The target is a DUF234 domain-containing protein from Streptosporangiales.

Target sequence: MGFVNPFLAFYLGPLSRYRADIELGAGPDVVQALYEAMSEHLGQVYEEAFRDHLRRRAAARELGPRVVAVGPWWKDDGQDEIDAVVLAEPARTRVPVLVGEAEWSRTVDAERLRARLSRKAAKLTGDVDALTYAVCAREEVTHVREGVLPITAADVFRP

Starting minibinder sequence: GEEEEEEKRKLYEEAAKIAEEFFESLLELLIKFKESEAKANSVSPNNKDNFLDPSLSSGEYSELAREFLEEFLELGEKILEKIKKVAEKLS

Modelled complex:
């Protein structure tokens, strides 16, 4: 169980560095850096929870037949990343059936996120119009249209 | 001047106190989580029936872990809001 390790890494990294900087009388950039590090860390935690939620949906057969994997995806250069890709294996070939992103923001605009996801997914598959687009926000996903699966923290953390 | 430097120093100290509150709250949450794990194990330490569901047993997070993560994110958001206010006063 590596669950505790991400929180301990936050404590031993950004928080301990911030305390040292304060004791040395460092300037205002330290407060902004702490904010950014905490914000990034919370986002990463939420992304992992989002993927776990998608795995639960897959196990409940809510993401279509023969789902075999849910995980992050990135190109080798690290420039393009997708928070979640769901792969199905209808025959002997794994194909993407869903791509998704989670933002730790109260409200997320599905039209904008879908457009960004579709551009990234074109590097993953030639059939971007066949994908389901999972968009995850803290409280609300707006401008939901056909092909979008809206998800909120209430969904993610449901028992 | 000296007034500005003293006000900035107070704001840096306020941010440090907020970070300490976050750490203390996080530690309390970790202790609560560990206590809940101990209770779950003592009640059914080898409950194989619950473990025979392949999708649940192969999942990354248990129900207890999801509850912990939700509380962690809620705590983190409250702390981020406090730190953001301090950063705005400094900018």
């Amino acid at each position: 169980m590596g669950f505790v390790n991400p929180f301990l890494a936050f404590y031993l990294g950004p928080l301990s560095r911030y305390r040292a900087d304060i004791e040395l009388g460092a300037g205002p950039d330290v407060v902004q850096a702490l904010y950014e590090a905490m914000s990034e860390h919370l986002g990463q935690v939420y992304e992992e929870a989002f993927r776990d939620h998608l795995r639960r949906r897959a196990a409940a057969r809510e993401l279509g037949p023969r789902v075999v994997a849910v995980g992050p995806w990135w190109k080798d250069d690290g420039q393009d990343e997708i928070d979640a890709v769901v792969l199905a294996e209808p025959a002997r070939t794994r194909v993407p059936v869903l791509v998704g992103e989670a933002e730790w923001s109260r409200t997320v605009d599905a039209e904008r996120l879908r457009a960004r996801l579709s551009r990234k997914a074109a590097k993953l598959t030639g059939d971007v119009d066949a994908l389901t687009y999972a968009v995850c926000a803290r409280e609300e996903v707006t401008h939901v249209r056909e092909g979008v699966l809206p998800i909120t923290a209430a969904d993610v953390f449901r028992p | 001047g000296e007034e500005e430097e003293e006000e900035k120093r107070k704001l840096y100290e306020e941010a440090a106190k907020i970070a300490e509150e976050f750490f203390e709250s996080l530690l309390e949450l970790l202790i609560k989580f560990k206590e809940s794990e101990a209770k779950a194990n003592s009640v059914s330490p080898n409950n194989k029936d619950n473990f025979l569901d392949p999708s649940l047993s192969s999942g990354e997070y248990s129900e207890l872990a999801r509850e912990f993560l939700e509380e962690f994110l809620e705590l983190g958001e409250k702390i981020l809001e406090k730190i953001k206010k301090v950063a705005e006063k400094l900018s």

All structures and outcomes described here are computed predictions rather than laboratory measurements.

## Trial 1: Glu60 and Tyr61

E60Q and Y61R together rank lower than the starting design, which remains the parent. In the binder's second helix, Glu60 lies against target Arg55, while Tyr61 contacts target Phe3, Glu48, Ala49 and Asp52, with a backbone hydrogen bond to Asp52. Arginine might suit these acidic neighbours, but the variant has no reliable placement from which to judge.

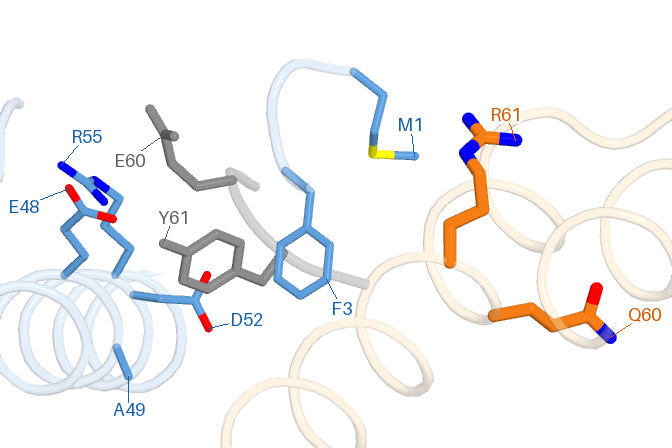
Y61R and E60Q overlaid on the parent's pose near target Phe3, Glu48, Asp52 and Arg55, with old side chains gray, new ones orange and target residues blue. Only one of the repeated predictions is pictured each time, with dashes for its possible hydrogen bonds; the text goes by what most predictions agree on, which may be fewer bonds.

## Trial 2: Ala15 and Tyr61

Combining A15G with Y61Q is predicted to destabilize the complex. Binder Ala15, in the first helix, rests on target Tyr18 and Val31. Glycine removes its methyl group and favours helices less, while glutamine lacks the ring of Tyr61. Either loss could explain why the pose becomes uncertain.

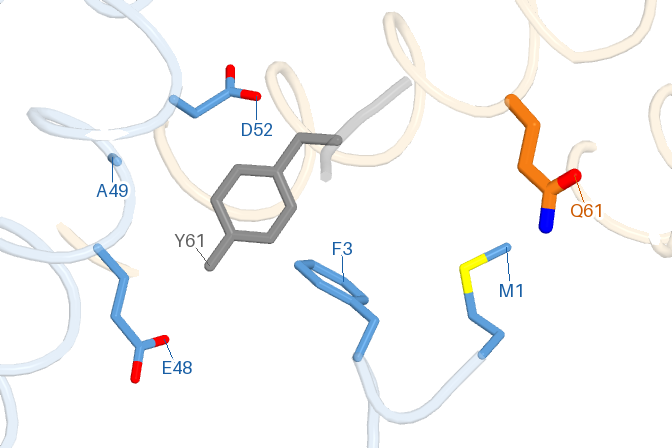
Y61Q overlaid on the parent's pose near target Phe3, Glu48, Ala49 and Asp52.

## Trial 3: Tyr61 and Leu73

The variant carrying Y61E and L73V ranks lower. Binder Leu73 sits among target Leu42, Val45, Tyr46, Trp104 and Phe157, a hydrophobic pocket that the shorter valine may underfill. Glu61 would also bring negative charge toward target Glu48 and Asp52. No dependable pose emerges to test these ideas.

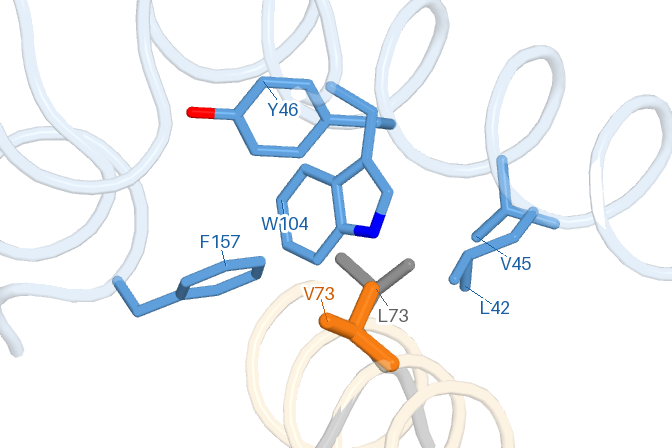
L73V beside target Leu42, Val45, Tyr46, Trp104 and Phe157.

## Trial 4: Leu73 and Tyr61 again

Y61H with L73E also ranks below the parent. Histidine keeps a smaller ring at binder position 61, but glutamate puts a charge where leucine meets nonpolar surface. Burying it is plausibly costly, although the binder's placement is unresolved and neither change is tested alone.

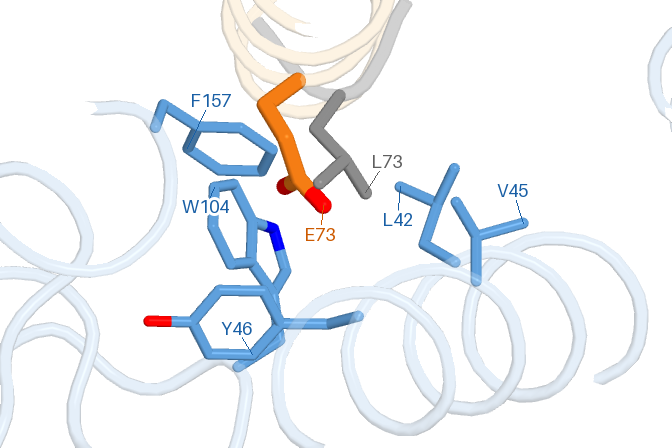
L73E overlaid on the parent's pose among target Leu42, Tyr46, Trp104 and Phe157.

## Trial 5: Leu30 and Leu69

Predicted destabilization follows L30P and L69F. Binder Leu30 has no persistent target contact, but proline could disrupt the first helix. Binder Leu69 touches target Phe3, where a larger ring might be crowded. The modelled arrangement is too uncertain to separate the two explanations.

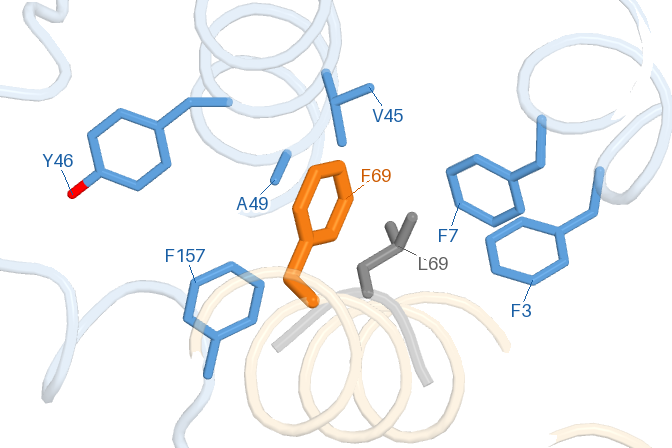
L69F overlaid on the parent's pose near target Phe3, Phe7, Val45 and Phe157.

## Trial 6: Lys34 and Ala87

K34H and A87G leave the ranking essentially unchanged, and the parent is kept. Both binder positions are peripheral: Lys34 grazes target Val4, a contact histidine does not sustain, and Ala87 brushes target Val31 and Gln32, of which glycine retains Val31. Binder Glu60 gains contact with target Arg56, while binder Glu63 leaves target Pro159 and binder Arg66 loses its salt bridge to target Asp52. That bridge therefore appears dispensable here.

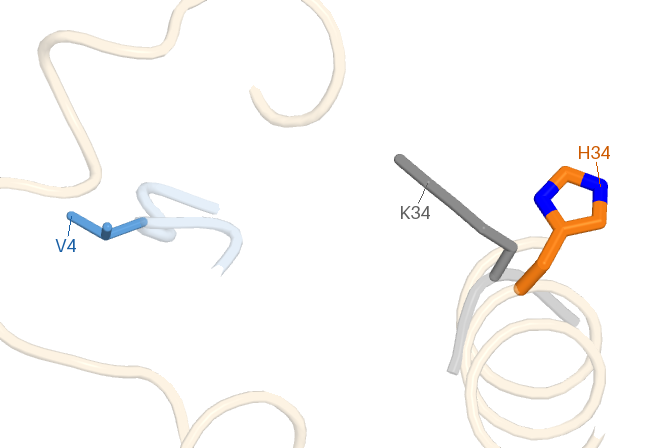
K34H beside target Val4.

## Trial 7: Tyr12, Arg66, Lys84 and Leu90

Y12W, R66F, K84A and L90A jointly rank lower. Tryptophan enlarges binder Tyr12, which lies on target Ile22, Gly27 and Pro28, and phenylalanine removes the charge that pairs binder Arg66 with target Asp52. The alanines shorten side chains resting on target Tyr35 (Lys84) and on target Pro28 and Val31 (Leu90). With no credible pose, the loss cannot be assigned.

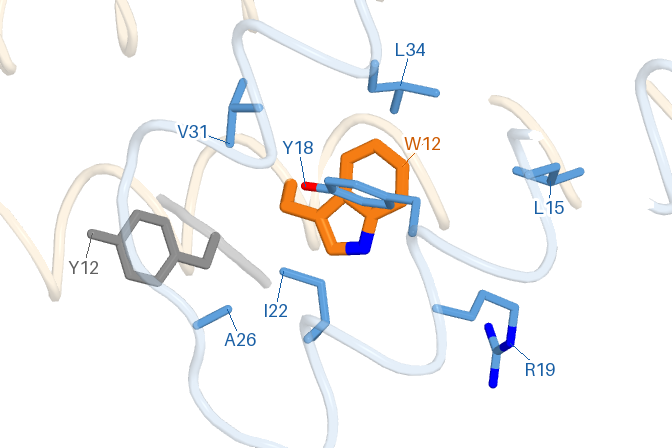
Y12W overlaid on the parent's pose near target Tyr18, Ile22 and Val31.

## Trial 8: Tyr12 and Lys34

Y12E and K34E are predicted to stabilize the complex, and the variant becomes the parent. Binder Glu12 gives up the tyrosine's contact with target Ile22 and only skims Gly27 and Pro28, while binder Glu34 grazes target Asn5 instead of Val4. The gains appear elsewhere: binder Phe23, Leu30 and Phe72 now reach target Arg19, Phe7 and Phe10, respectively. The changes may let the helices settle better, though their contributions are not separable.

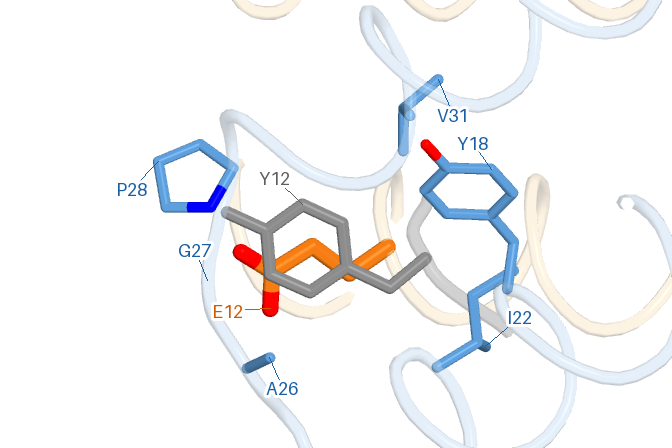
Y12E near target Ile22, Gly27 and Pro28.

## Trial 9: Phe51 and Tyr61

The ranking falls with F51K and Y61E. In the parent, both Phe51, in the connecting loop, and Tyr61 lean on target Phe3, whereas neither charged replacement keeps a lasting target contact. The binder shifts and its Phe68 takes up Phe3, but its Leu30 and Phe72 lose their recent gains and its Arg66 salt bridge breaks. Lost aromatic packing and repulsion from target Glu48 and Asp52 are both possible causes.

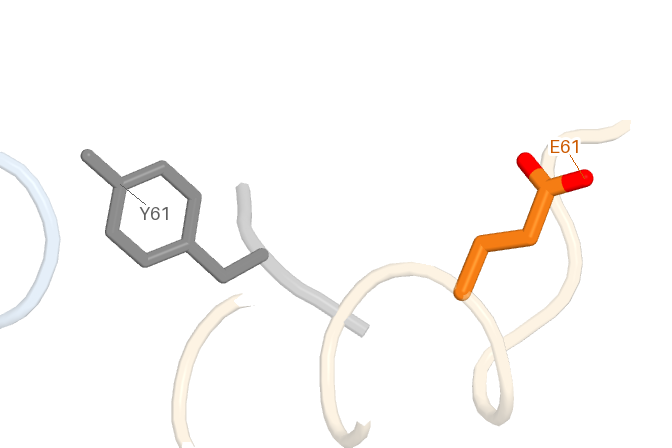
Y61E with the parent laid onto the new pose, with no target residue close enough to draw.

## Trial 10: Leu29, Phe51, Glu63 and Phe72

L29M, F51S, E63Y and F72L rank far below the parent. Binder Phe72 spans target Phe7, Phe10, His41, Leu42 and Val45, a surface leucine probably covers less well. The other changes alter binder residues touching target Phe7 (Leu29), Phe3 (Phe51) and Pro159 (Glu63). The loss of two aromatic rings may matter, but the binder cannot be positioned with confidence.

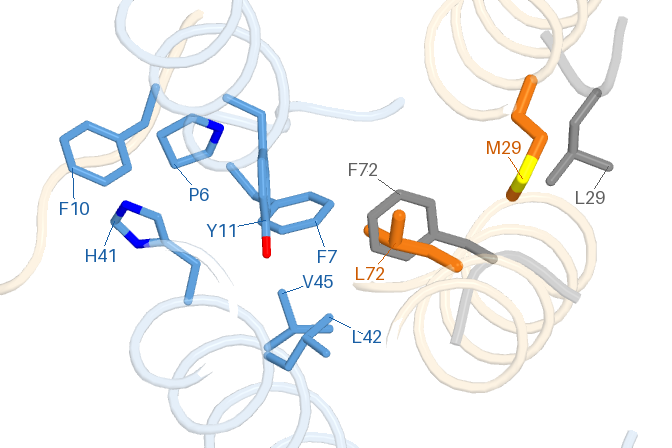
F72L and L29M near target Phe7, Phe10, His41, Leu42 and Val45.

## Trial 11: Leu29, Gly59, Phe72 and Ala87

L29A, G59K, F72K and A87M are predicted to destabilize the complex greatly. Alanine shortens the binder's reach toward target Phe7, and lysine brings charge into the largely nonpolar site of Phe72. Binder Gly59, lightly touching target Asp52 and Arg55, and the peripheral Ala87 both grow. The pose is again indeterminate, so weakened hydrophobic packing is only an inference.

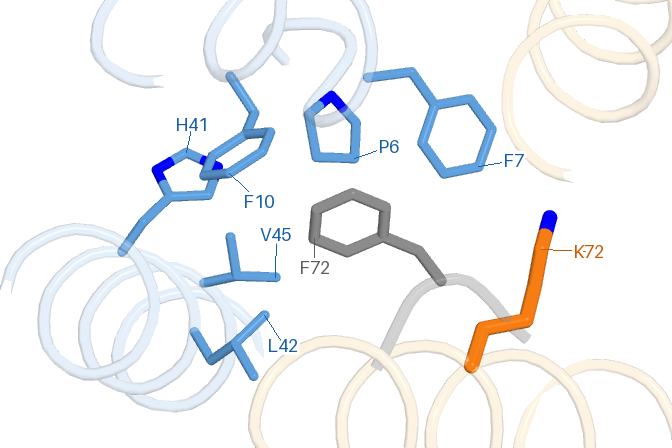
F72K overlaid on the parent's pose near target Phe7, Phe10, Leu42 and Val45.

## Trial 12: Glu12 and Glu77

With E12L and E77D the design ranks higher, and both changes are carried forward. Binder Leu12 packs against target Gly27, which glutamate only skimmed. Binder Asp77 keeps the salt bridge to target Arg138 but drops the hydrogen bond to Trp104. A moderately sized nonpolar side chain may suit position 12, though the shorter acid could also contribute.

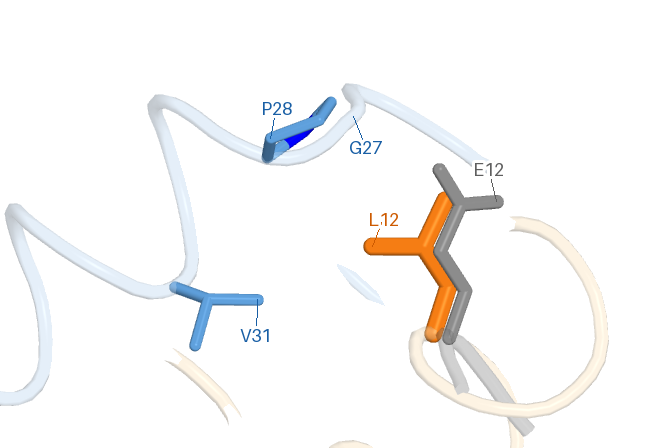
E12L beside target Gly27, Pro28 and Val31.

## Trial 13: Leu52 and Leu73

A much lower ranking results from L52Y and L73V. Binder Tyr52 brushes target Val70, where the loop's leucine had no regular partner. Binder Val73 retains target Leu42, Trp104 and Phe157 but loses Val45 and Tyr46, consistent with an underfilled pocket. The pose moves, and binder Leu12, Phe22 and Tyr61 lose target Gly27, Leu15 and Ala49, respectively. New contacts with target Tyr18 and a salt bridge from binder Glu13 to target Arg19 evidently do not compensate.

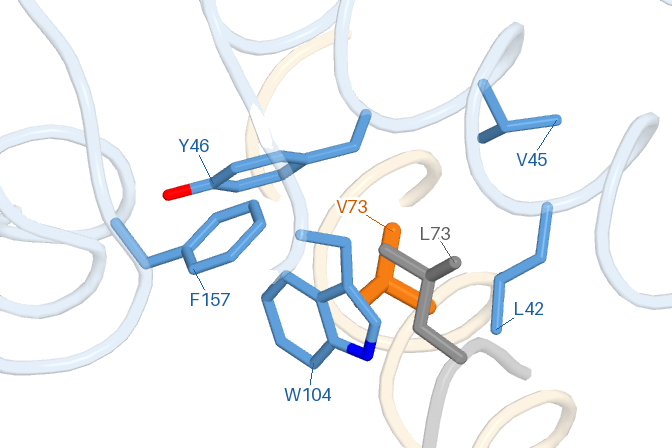
L73V among target Leu42, Val45, Tyr46, Trp104 and Phe157.

## Trial 14: Phe22, Leu30, Gly76 and Leu90

F22W, L30R, G76A and L90K rank far lower. Binder Phe22 meets target Phe10, Leu15 and Met38, and binder Gly76 just touches target Met38 and Leu42, so enlarging both could crowd this region. Charged residues also replace the leucines on target Phe7 (Leu30) and on target Pro28 and Val31 (Leu90). No trustworthy pose identifies the cause.

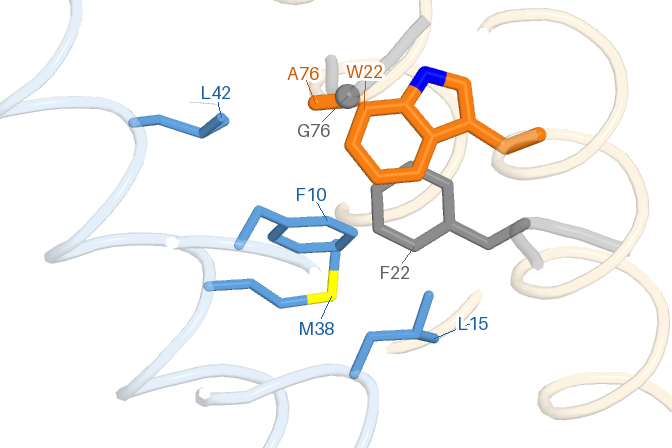
F22W and G76A near target Phe10, Leu15, Met38 and Leu42.

## Trial 15: Leu30, Val43, Ala65 and Ile83

L30K, V43R, A65R and I83F are predicted to stabilize the complex, and all are kept. Binder Arg65 forms salt bridges with target Glu48 and Asp52, where the parent's alanine had no stable contact. Binder Lys30 extends from target Phe7 to Phe3 and Leu8, presumably through its aliphatic stem. Binder Phe83 preserves the contacts with target Leu34 and Tyr35, and position 43 still lacks a steady partner.

As the pose shifts, binder Tyr61 leaves target Ala49 and Asp52, while binder Leu69 reaches Ala49 and binder Arg66 reaches target Arg158. The new charge pairing is an attractive explanation, but no variant isolates it.

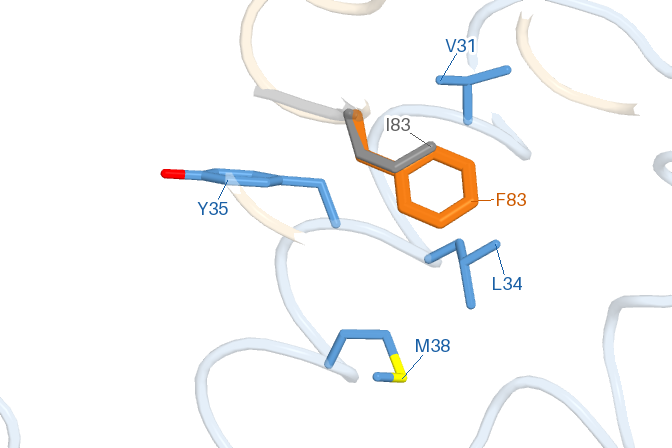
I83F beside target Val31, Leu34, Tyr35 and Met38.

## The final design and the target's preferences

The best design overall carries Y12L, L30K, K34E, V43R, A65R, E77D and I83F. It ranks far higher than the start, and its interface is predicted with confidence.

Final sequence: GEEEEEEKRKLLEEAAKIAEEFFESLLELKIKFEESEAKANSRSPNNKDNFLDPSLSSGEYSELRREFLEEFLELGDKILEKFKKVAEKLS

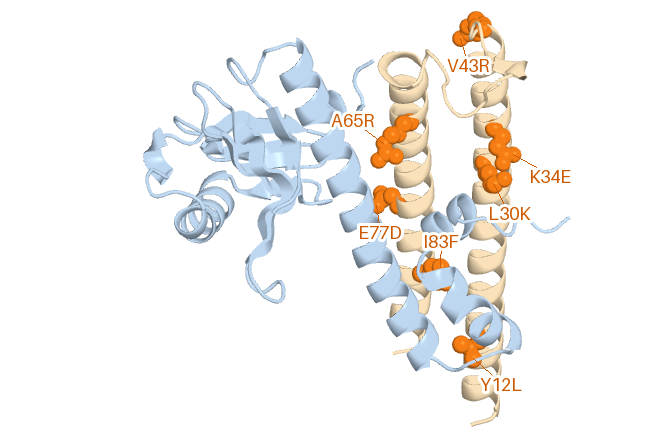
The final complex, with the target pale blue, the binder pale orange and side chains that differ from the start as orange spheres.

The predictions favour a broad hydrophobic face. On the binder's second helix, Leu73 fills the pocket of target Leu42, Val45, Tyr46, Trp104 and Phe157, and the aromatic Phe72 covers target Tyr11, Leu42 and Val45. Binder Phe68 and Leu69 extend this face over target Tyr11, and binder Leu80, Phe83 and Leu90 continue it along the target helix from Leu42 to Pro28. On the first helix, nonpolar Phe22, Phe23 and Leu26 gather around target Leu12, the long Lys30 reaches target Phe3, Phe7 and Leu8, and the binder's own Leu12 rests on target Gly27.

Around this core they favour complementary charges: arginine at binder position 65 for target Glu48 and Asp52, and an acid at 77 for target Arg138. They argue against smaller or charged residues at binder positions 72 and 73, proline within the first helix, and joint enlargement of positions 22 and 76. Every variant replacing binder Tyr61 also ranks lower, although the final pose no longer features its contacts. Because changes always come in groups, each of these preferences remains an inference.